A protein surface that mixes aromatic rings with polar groups poses a chemical problem: a binder has to cover the rings without stranding the hydrogen-bonding groups beside them. The site considered here, formed mostly by strands and loops of a small secreted fungal protein, presented this mixture to a 112-residue nanobody.

Target: MQYSTILAILATATSSLAAPLASAQPTWTIQDFQRTCATDGTSCNYSYAINTNDGSAATKCTYTVTGTSADPAARKAYQDVSCGNYRIGSTWSGQFGADHGFQTLSVVNGAKIVYPAYTDAQLASGGVVKPDQSYEAQPWP

Starting binder: EVQLVESGGGLVQAGGSLRLSCVASGIRPIILFMAWYRQPPGNERDWVATILGGVTLYADSVKGRFTVSRDNAKNTLYLQMNSLEPEDTATYYCWDIIKQIWGQGTLVTVSS

Folding the sequences together gives this model.
Amino acid sequence: MQYSTILAILATATSSLAAPLASAQPTWTIQDFQRTCATDGTSCNYSYAINTNDGSAATKCTYTVTGTSADPAARKAYQDVSCGNYRIGSTWSGQFGADHGFQTLSVVNGAKIVYPAYTDAQLASGGVVKPDQSYEAQPWP
Amino acid sequence: EVQLVESGGGLVQAGGSLRLSCVASGIRPIILFMAWYRQPPGNERDWVATILGGVTLYADSVKGRFTVSRDNAKNTLYLQMNSLEPEDTATYYCWDIIKQIWGQGTLVTVSS
């Protein structure tokens, strides 16, 4: 009696137990993204959570960016904002025209980065952006 | 390095449709923030459409007629072009905003 059939059965059972449907890169979700800005352009408050989708608790991020009426907070670049073990940066771009402005964030931990993006139109109401947006995390540095 | 290759250009009558594709290949060919540009004969390269994560932006001249989309599993960017006009005649390029690389271009000719 050969044991090759037993190995095939065990390999099949192991495949059933060990076959998670995971992507090649982890996916991070930015939950409940909200930017609320003063009408005079002097401040924007940020609130959102970072979910790595690995079973750990999402990390809550809150911070304020300041500006002036001539140089509004909604268009200000910033970097090195701390949020738990993440570092947050942002730039605004009008490269596709002032009516098509957008903000790109960098959200980095010690090993991975994502680049969330939101248009000025998406953020204009100051409401929570729905649905939540997800990104494939890339190696960092 | 990553390379971008457009396809799907050709000759089409006014009012017709084409779908352009832009396939990323090479090492880590993941596309994130992408744009379509076009260069009419003898003119400068003009912005057409952009996809940023889950959001899209369109130049006024194409809004309502063109749709940009992405298939992350295939590292492929699409431009669906409907209601084509002779003024849409151009070489169309994809642009990776983050990596700052262009594709080779694909020619679209719209006859009246």
């Amino acid at each position: 009696m050969q044991y090759s059939t037993i190995l095939a059965i065990l390999a099949t059972a192991t495949s059933s137990l060990a076959a998670p449907l995971a992507s090649a890169q982890p996916t991070w979700t930015i939950q409940d993204f909200q930017r609320t800005c003063a009408t005079d352009g002097t401040s924007c408050n940020y609130s959102y959570a970072i979910n790595t989708n690995d079973g750990s608790a999402a990390t809550k991020c809150t911070y304020t960016v300041t500006g002036t009426s001539a140089d509004p907070a909604a268009r200000k670049a910033y970097q090195d904002v701390s949020c738990g073990n993440y570092r947050i940066g942002s730039t605004w771009s009008g490269q596709f025209g002032a009516d098509h402005g957008f903000q790109t964030l960098s959200v980095v931990n010690g090993a991975k980065i994502v680049y969330p993006a939101y248009t000025d139109a998406q953020l204009a109401s100051g409401g929570v952006v729905k649905p939540d947006q997800s990104y494939e995390a890339q190696p960092w540095p | 390095e990553v390379q971008l290759v457009e396809s799907g250009g050709g000759l089409v009558q006014a009012g017709g449709s084409l779908r352009l594709s832009c396939v990323a290949s090479g090492i880590r060919p993941i596309i994130l923030f992408m744009a379509w540009y076009r260069q009419p004969p003898g003119n400068e390269r003009d912005w057409v459409a952009t996809i940023l994560g889950g959001v899209t932006l369109y130049a006024d001249s194409v809004k309502g007629r063109f749709t940009v989309s992405r298939d992350n599993a295939k590292n492929t960017l699409y431009l669906q072009m409907n209601s084509l006009e002779p003024e849409d005649t151009a070489t169309y390029y994809c642009w990776d905003i983050i990596k700052q690389i262009w594709g080779q271009g694909t020619l679209v000719t719209v006859s009246s």

All structures and binding outcomes were estimated by computation, and none was measured. Residues are numbered sequentially along each chain, rather than by an antibody convention.

In the starting model, binder A35, Y37, W47, T50 and I97 gathered around target F96. Binder L32, F33 and I98 met target Y115, while the CDR2 loop lay along target H100, F102, T119 and Q122. Each design was made from the best so far, the incumbent, and compared with it.

V55A+L57M, in CDR2, was expected to raise affinity for the target. The smaller A55 kept valine's contact with target Q122 but gave up T119, while M57 touched target H100 and T119 as leucine had. Flexible methionine may have fitted that surface more comfortably, but the contacts showed no clear gain, and neither substitution could be credited alone. This design became the incumbent.

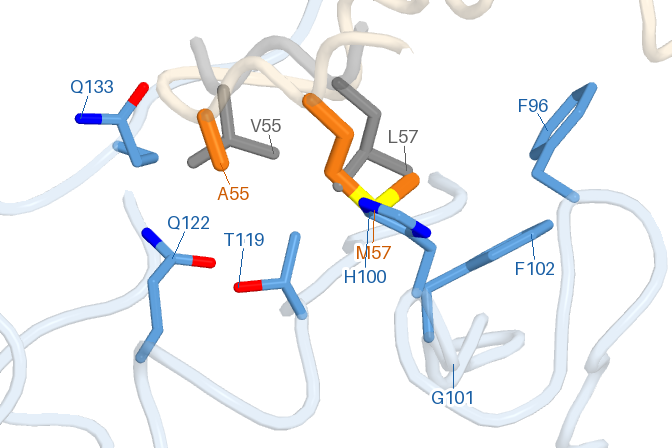
V55A+L57M near target H100, T119 and Q122, with old side chains gray, new ones orange and target residues blue. Here and below, any dashes link polar atoms that lie close in one sampled model; the text follows the consensus of the predictions, so the two can differ.

The R28L+L52A variant was predicted to be a far weaker binder than the incumbent. In CDR1, R28 had hydrogen-bonded to target Q138 and rested against P139, whereas leucine found no lasting partner. In CDR2, L52 had lain against target F102, whereas alanine only grazed A117. The binder also moved on the target. Either loss could have mattered, and both substitutions were dropped.

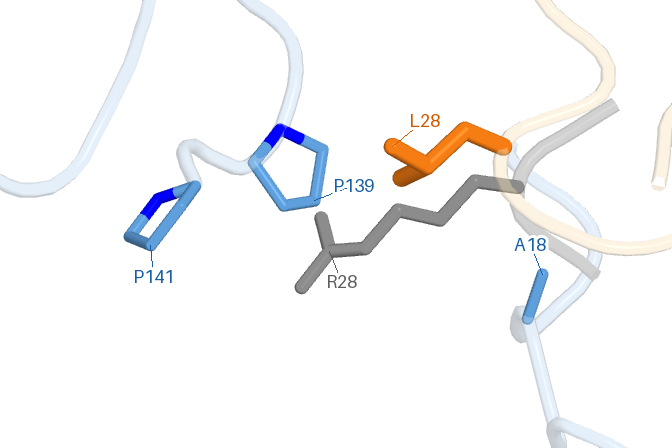
R28L near target P139 and P141, with the old binder superimposed on the new pose.

The F33R+L52E substitutions greatly reduced predicted affinity. Binder F33 in CDR1 had covered target T104, Y115 and A117, and L52 had met F102, but the variant could not be placed reliably. Burying charges where hydrophobic side chains had been was probably costly, though the blame could not be divided. The incumbent stood.

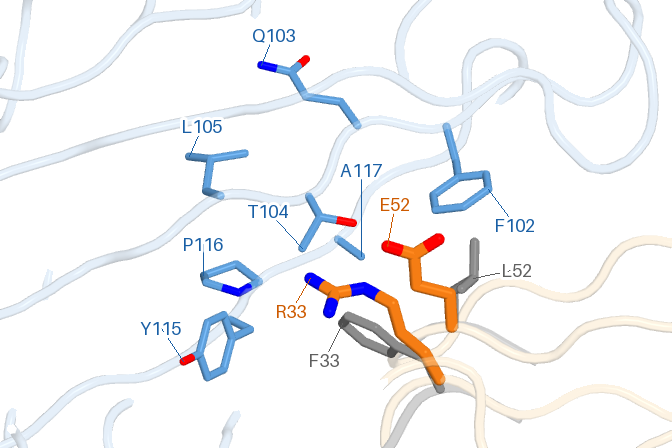
F33R+L52E by target F102, T104, Y115 and A117, with the variant overlaid on the earlier design's pose.

G53H, in CDR2, was expected to raise affinity. Glycine had only brushed target Q133 and Y135; histidine lay against both and hydrogen-bonded to the backbone of S134. A flat, polar ring plausibly suited a strand offering both an aromatic side chain and an available peptide group. As the binder resettled, its L32 and F33 reached target Y135, its R28 reached Q25, and F33 left T104. G53H joined the incumbent.

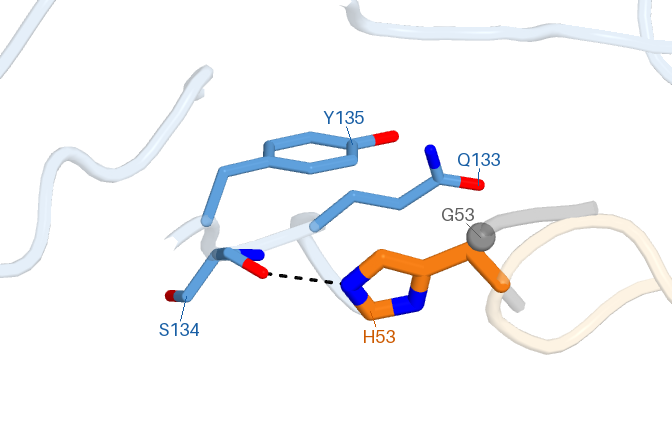
G53H beside target Q133, S134 and Y135.

The R28S+A35G variant, altered in CDR1, was modelled as a much weaker binder. S28 lost arginine's contact with target Q25, and G35 lost alanine's with F96. Binder Y37 also came away from F96, M57 from target T119, and W95 from target Q95. Removing a methyl group may have loosened the cluster around F96, although this pair alone could not establish that. Neither change was kept.

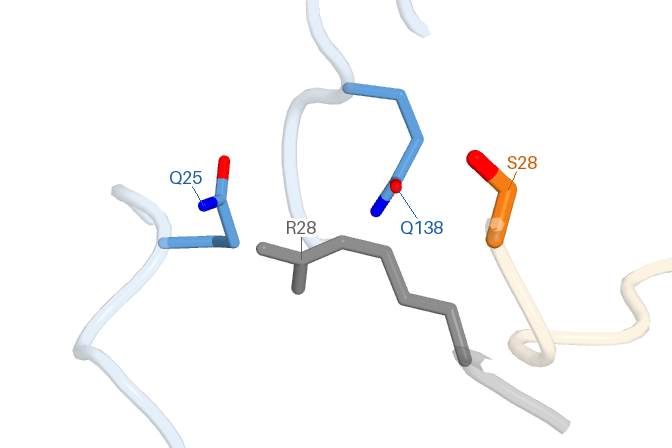
R28S near target Q25 and Q138.

The H53L substitution reduced predicted affinity. Leucine still touched target Y135, but lost Q133 and could not replace the hydrogen bond to S134. The binder shifted, separating its R28, L32 and F33 from target Q25, Y135 and Y115, respectively. Taken with the glycine result, this suggested that histidine's shape and polarity mattered beyond simple bulk. H53 stayed.

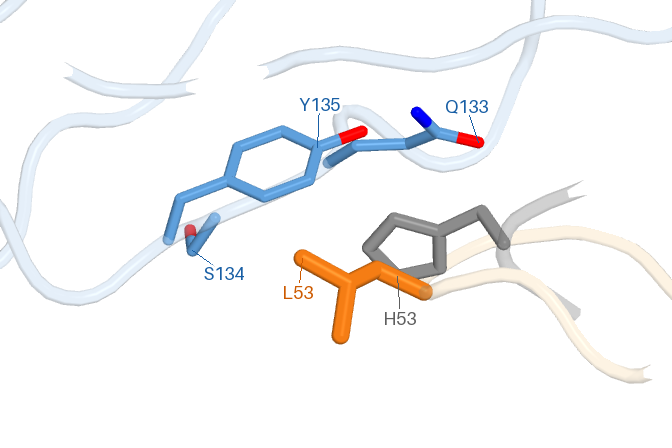
H53L beside target Q133, S134 and Y135.

I30N+F33N, in CDR1, was expected to raise affinity. I30 had leaned on target Q138, which N30 only skimmed. F33 had covered target Y115, A117 and Y135, whereas N33 hydrogen-bonded to the backbone of Y115. Binder R28 gained target Q138 and P139, and L52 gained A117, while W95 lost Q95. A small neutral amide may have suited the backbone there better than a ring did, but the two substitutions were never separated. Both entered the incumbent.

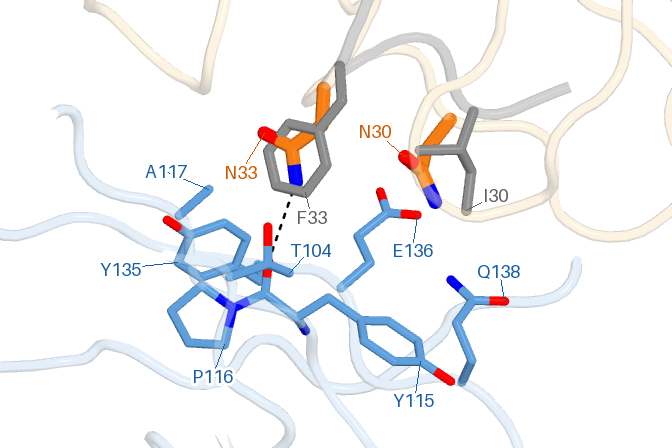
I30N+F33N among target Y115, A117, Y135 and Q138.

The R28G variant was predicted to bind about as well as the incumbent. Arginine had touched target Q25, Q138 and P139, and glycine held none of them, so those contacts apparently contributed little. In hindsight, L52A and A35G became the likelier causes of the earlier setbacks involving position 28, although the backgrounds and replacements differed. R28 was retained.

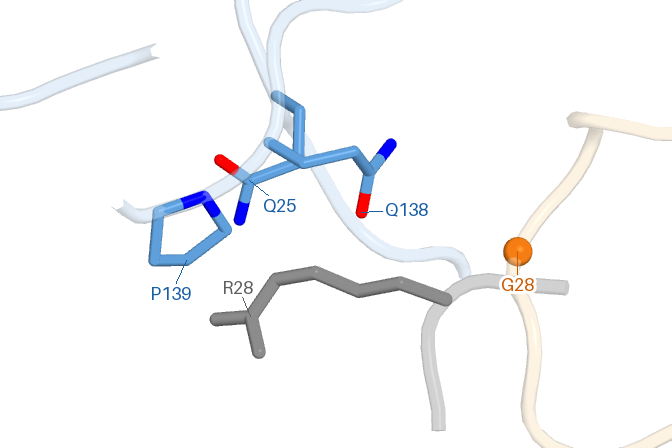
R28G near target Q25, Q138 and P139.

The P29L+Y58F substitutions reduced predicted affinity. Position 29 in CDR1 had no persistent target contact in either form, and position 58 in CDR2 merely grazed target H100 with or without its hydroxyl. Yet the binder moved: its R28 exchanged target Q138 and P139 for E136, and its I97 left F102. Losing proline's rigidity might have altered the loop, but the contacts at the substituted positions did not explain the result. The pair was discarded.

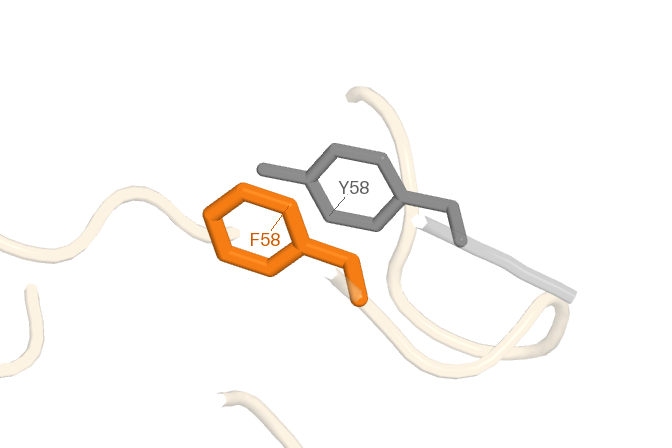
Y58F, with no target residue near enough to be drawn.

L52G was expected to lower affinity sharply. Binder L52 had bridged target F102 and A117, and with glycine no dependable binding arrangement emerged. This isolated a position already implicated by the alanine and glutamate variants. All were consistent with a need for hydrophobic bulk against F102, though glycine may also have loosened CDR2. Leucine remained.

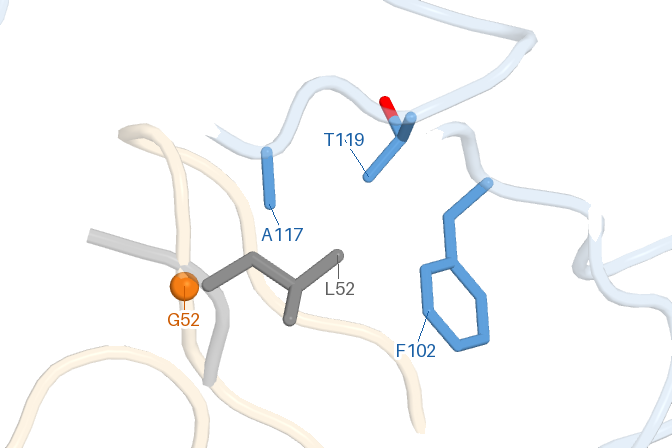
L52G by target F102, A117 and T119, with the variant overlaid on the earlier design's pose.

The A55T+I97V variant was essentially no different from the incumbent in predicted binding. Threonine kept alanine's contact with target Q122, added a hydrogen bond to it and reached T119. In CDR3, the shorter V97 kept target F102 but lost F96. A gain may have offset a loss, or both may have been minor. The incumbent was unchanged.

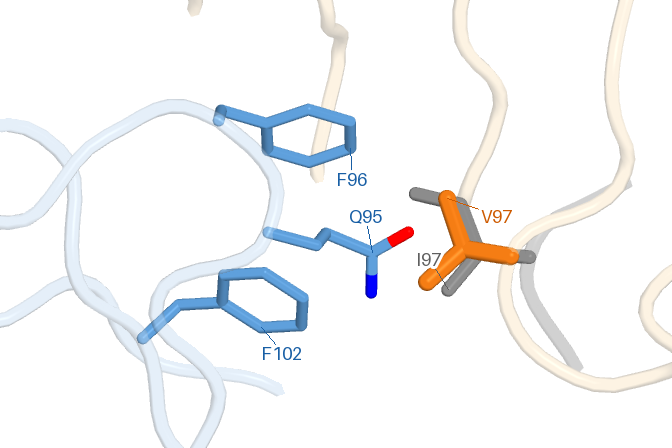
I97V near target Q95, F96 and F102.

The T50Q substitution, in CDR2, greatly reduced predicted affinity. Threonine had sat against target F96, and the glutamine variant yielded no trustworthy complex. A longer side chain ending in an amide probably fitted poorly in the crowded space around that ring. T50 was kept.

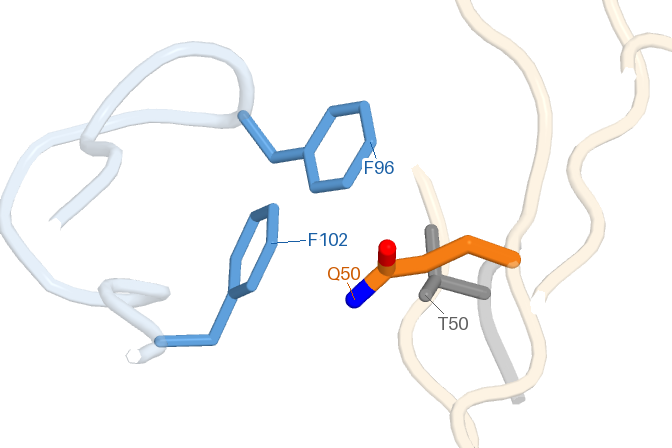
T50Q beside target F96 and F102.

L32A, in CDR1, was expected to raise affinity. Alanine touched target Y135 just as leucine had, and binder W95 regained target Q95. A methyl group was apparently enough beside the tyrosine, and trimming the rest may have let the binder seat more easily. This design became the incumbent.

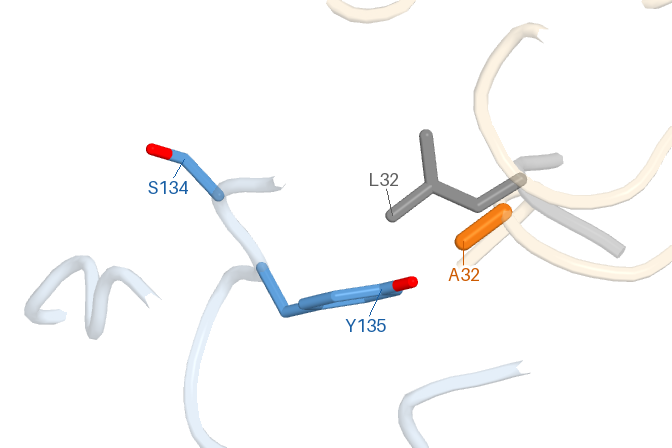
L32A beside target S134 and Y135.

The I98D variant, altered in CDR3, was predicted to be a far weaker binder. Aspartate still lay against target Y115, and binder N30 and K99 gained target Q138, the latter through a hydrogen bond. However, binder A32, A55 and M57 lost target Y135, Q122 and T119, respectively. A carboxylate is costly to strip of water and was probably a poor replacement for hydrocarbon against the tyrosine ring. I98 stayed.

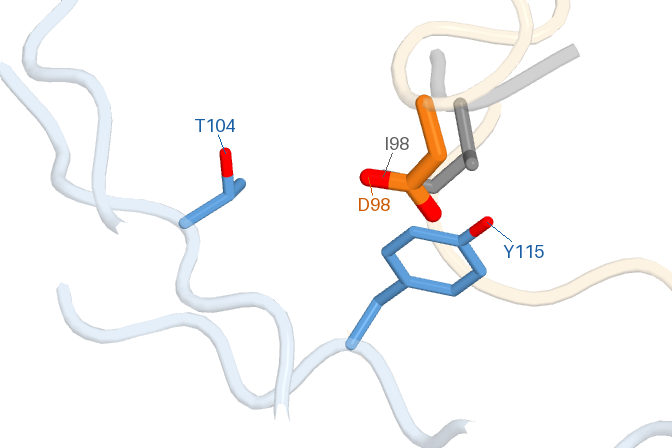
I98D near target T104 and Y115.

The Y58R substitution was roughly neutral with respect to predicted affinity. Arginine, like tyrosine, made only glancing contact with target H100, suggesting that this CDR2 position was peripheral enough to tolerate a charge. It was not carried forward.

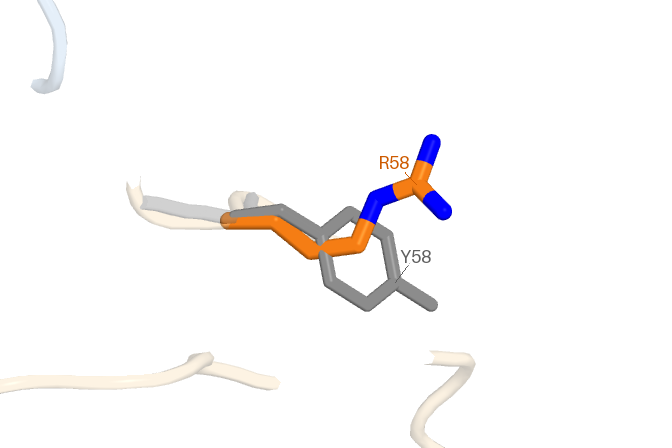
Y58R, with no target residue close enough to appear.

The best design therefore carried I30N+L32A+F33N+G53H+V55A+L57M. It was predicted to bind far better than the starting nanobody, and its interface was modelled with confidence.

Final binder: EVQLVESGGGLVQAGGSLRLSCVASGIRPNIANMAWYRQPPGNERDWVATILHGATMYADSVKGRFTVSRDNAKNTLYLQMNSLEPEDTATYYCWDIIKQIWGQGTLVTVSS

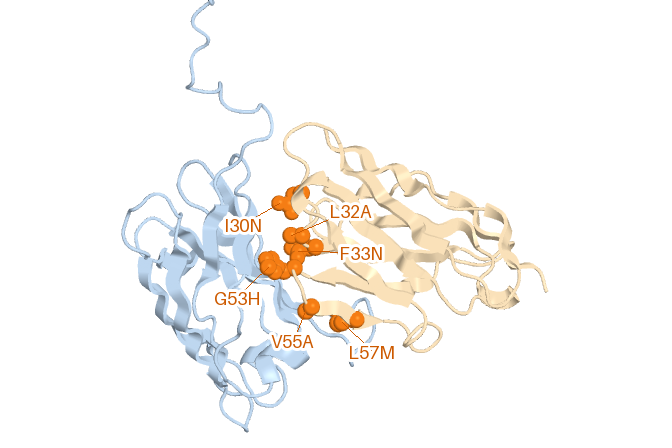
The final complex, with the target pale blue, the binder pale orange and side chains that differ from the start shown as orange spheres.

For this target, the predictions favored close-fitting, uncharged side chains against the aromatic rings. Binder L52 supplied hydrophobic bulk at target F102 and A117, and I98 did so at Y115. Target F96 was best served by compact T50 and probably A35, alongside I97 and the framework aromatics Y37 and W47, which were never varied. Beside target Y135, a small alanine at binder position 32 was preferred to leucine.

The predictions also favored polar side chains that reached the target's backbone: H53 at target S134 and, on the evidence of a paired substitution, N33 at target Y115. A55 and M57, likewise favored only as a pair, covered target Q122, H100 and T119, while binder positions 28 and 58 appeared more permissive. The changes to avoid were shrinking L52, lengthening T50 to glutamine, making position 53 purely hydrophobic, and placing charge at 98 or, less certainly, at 33 and 52.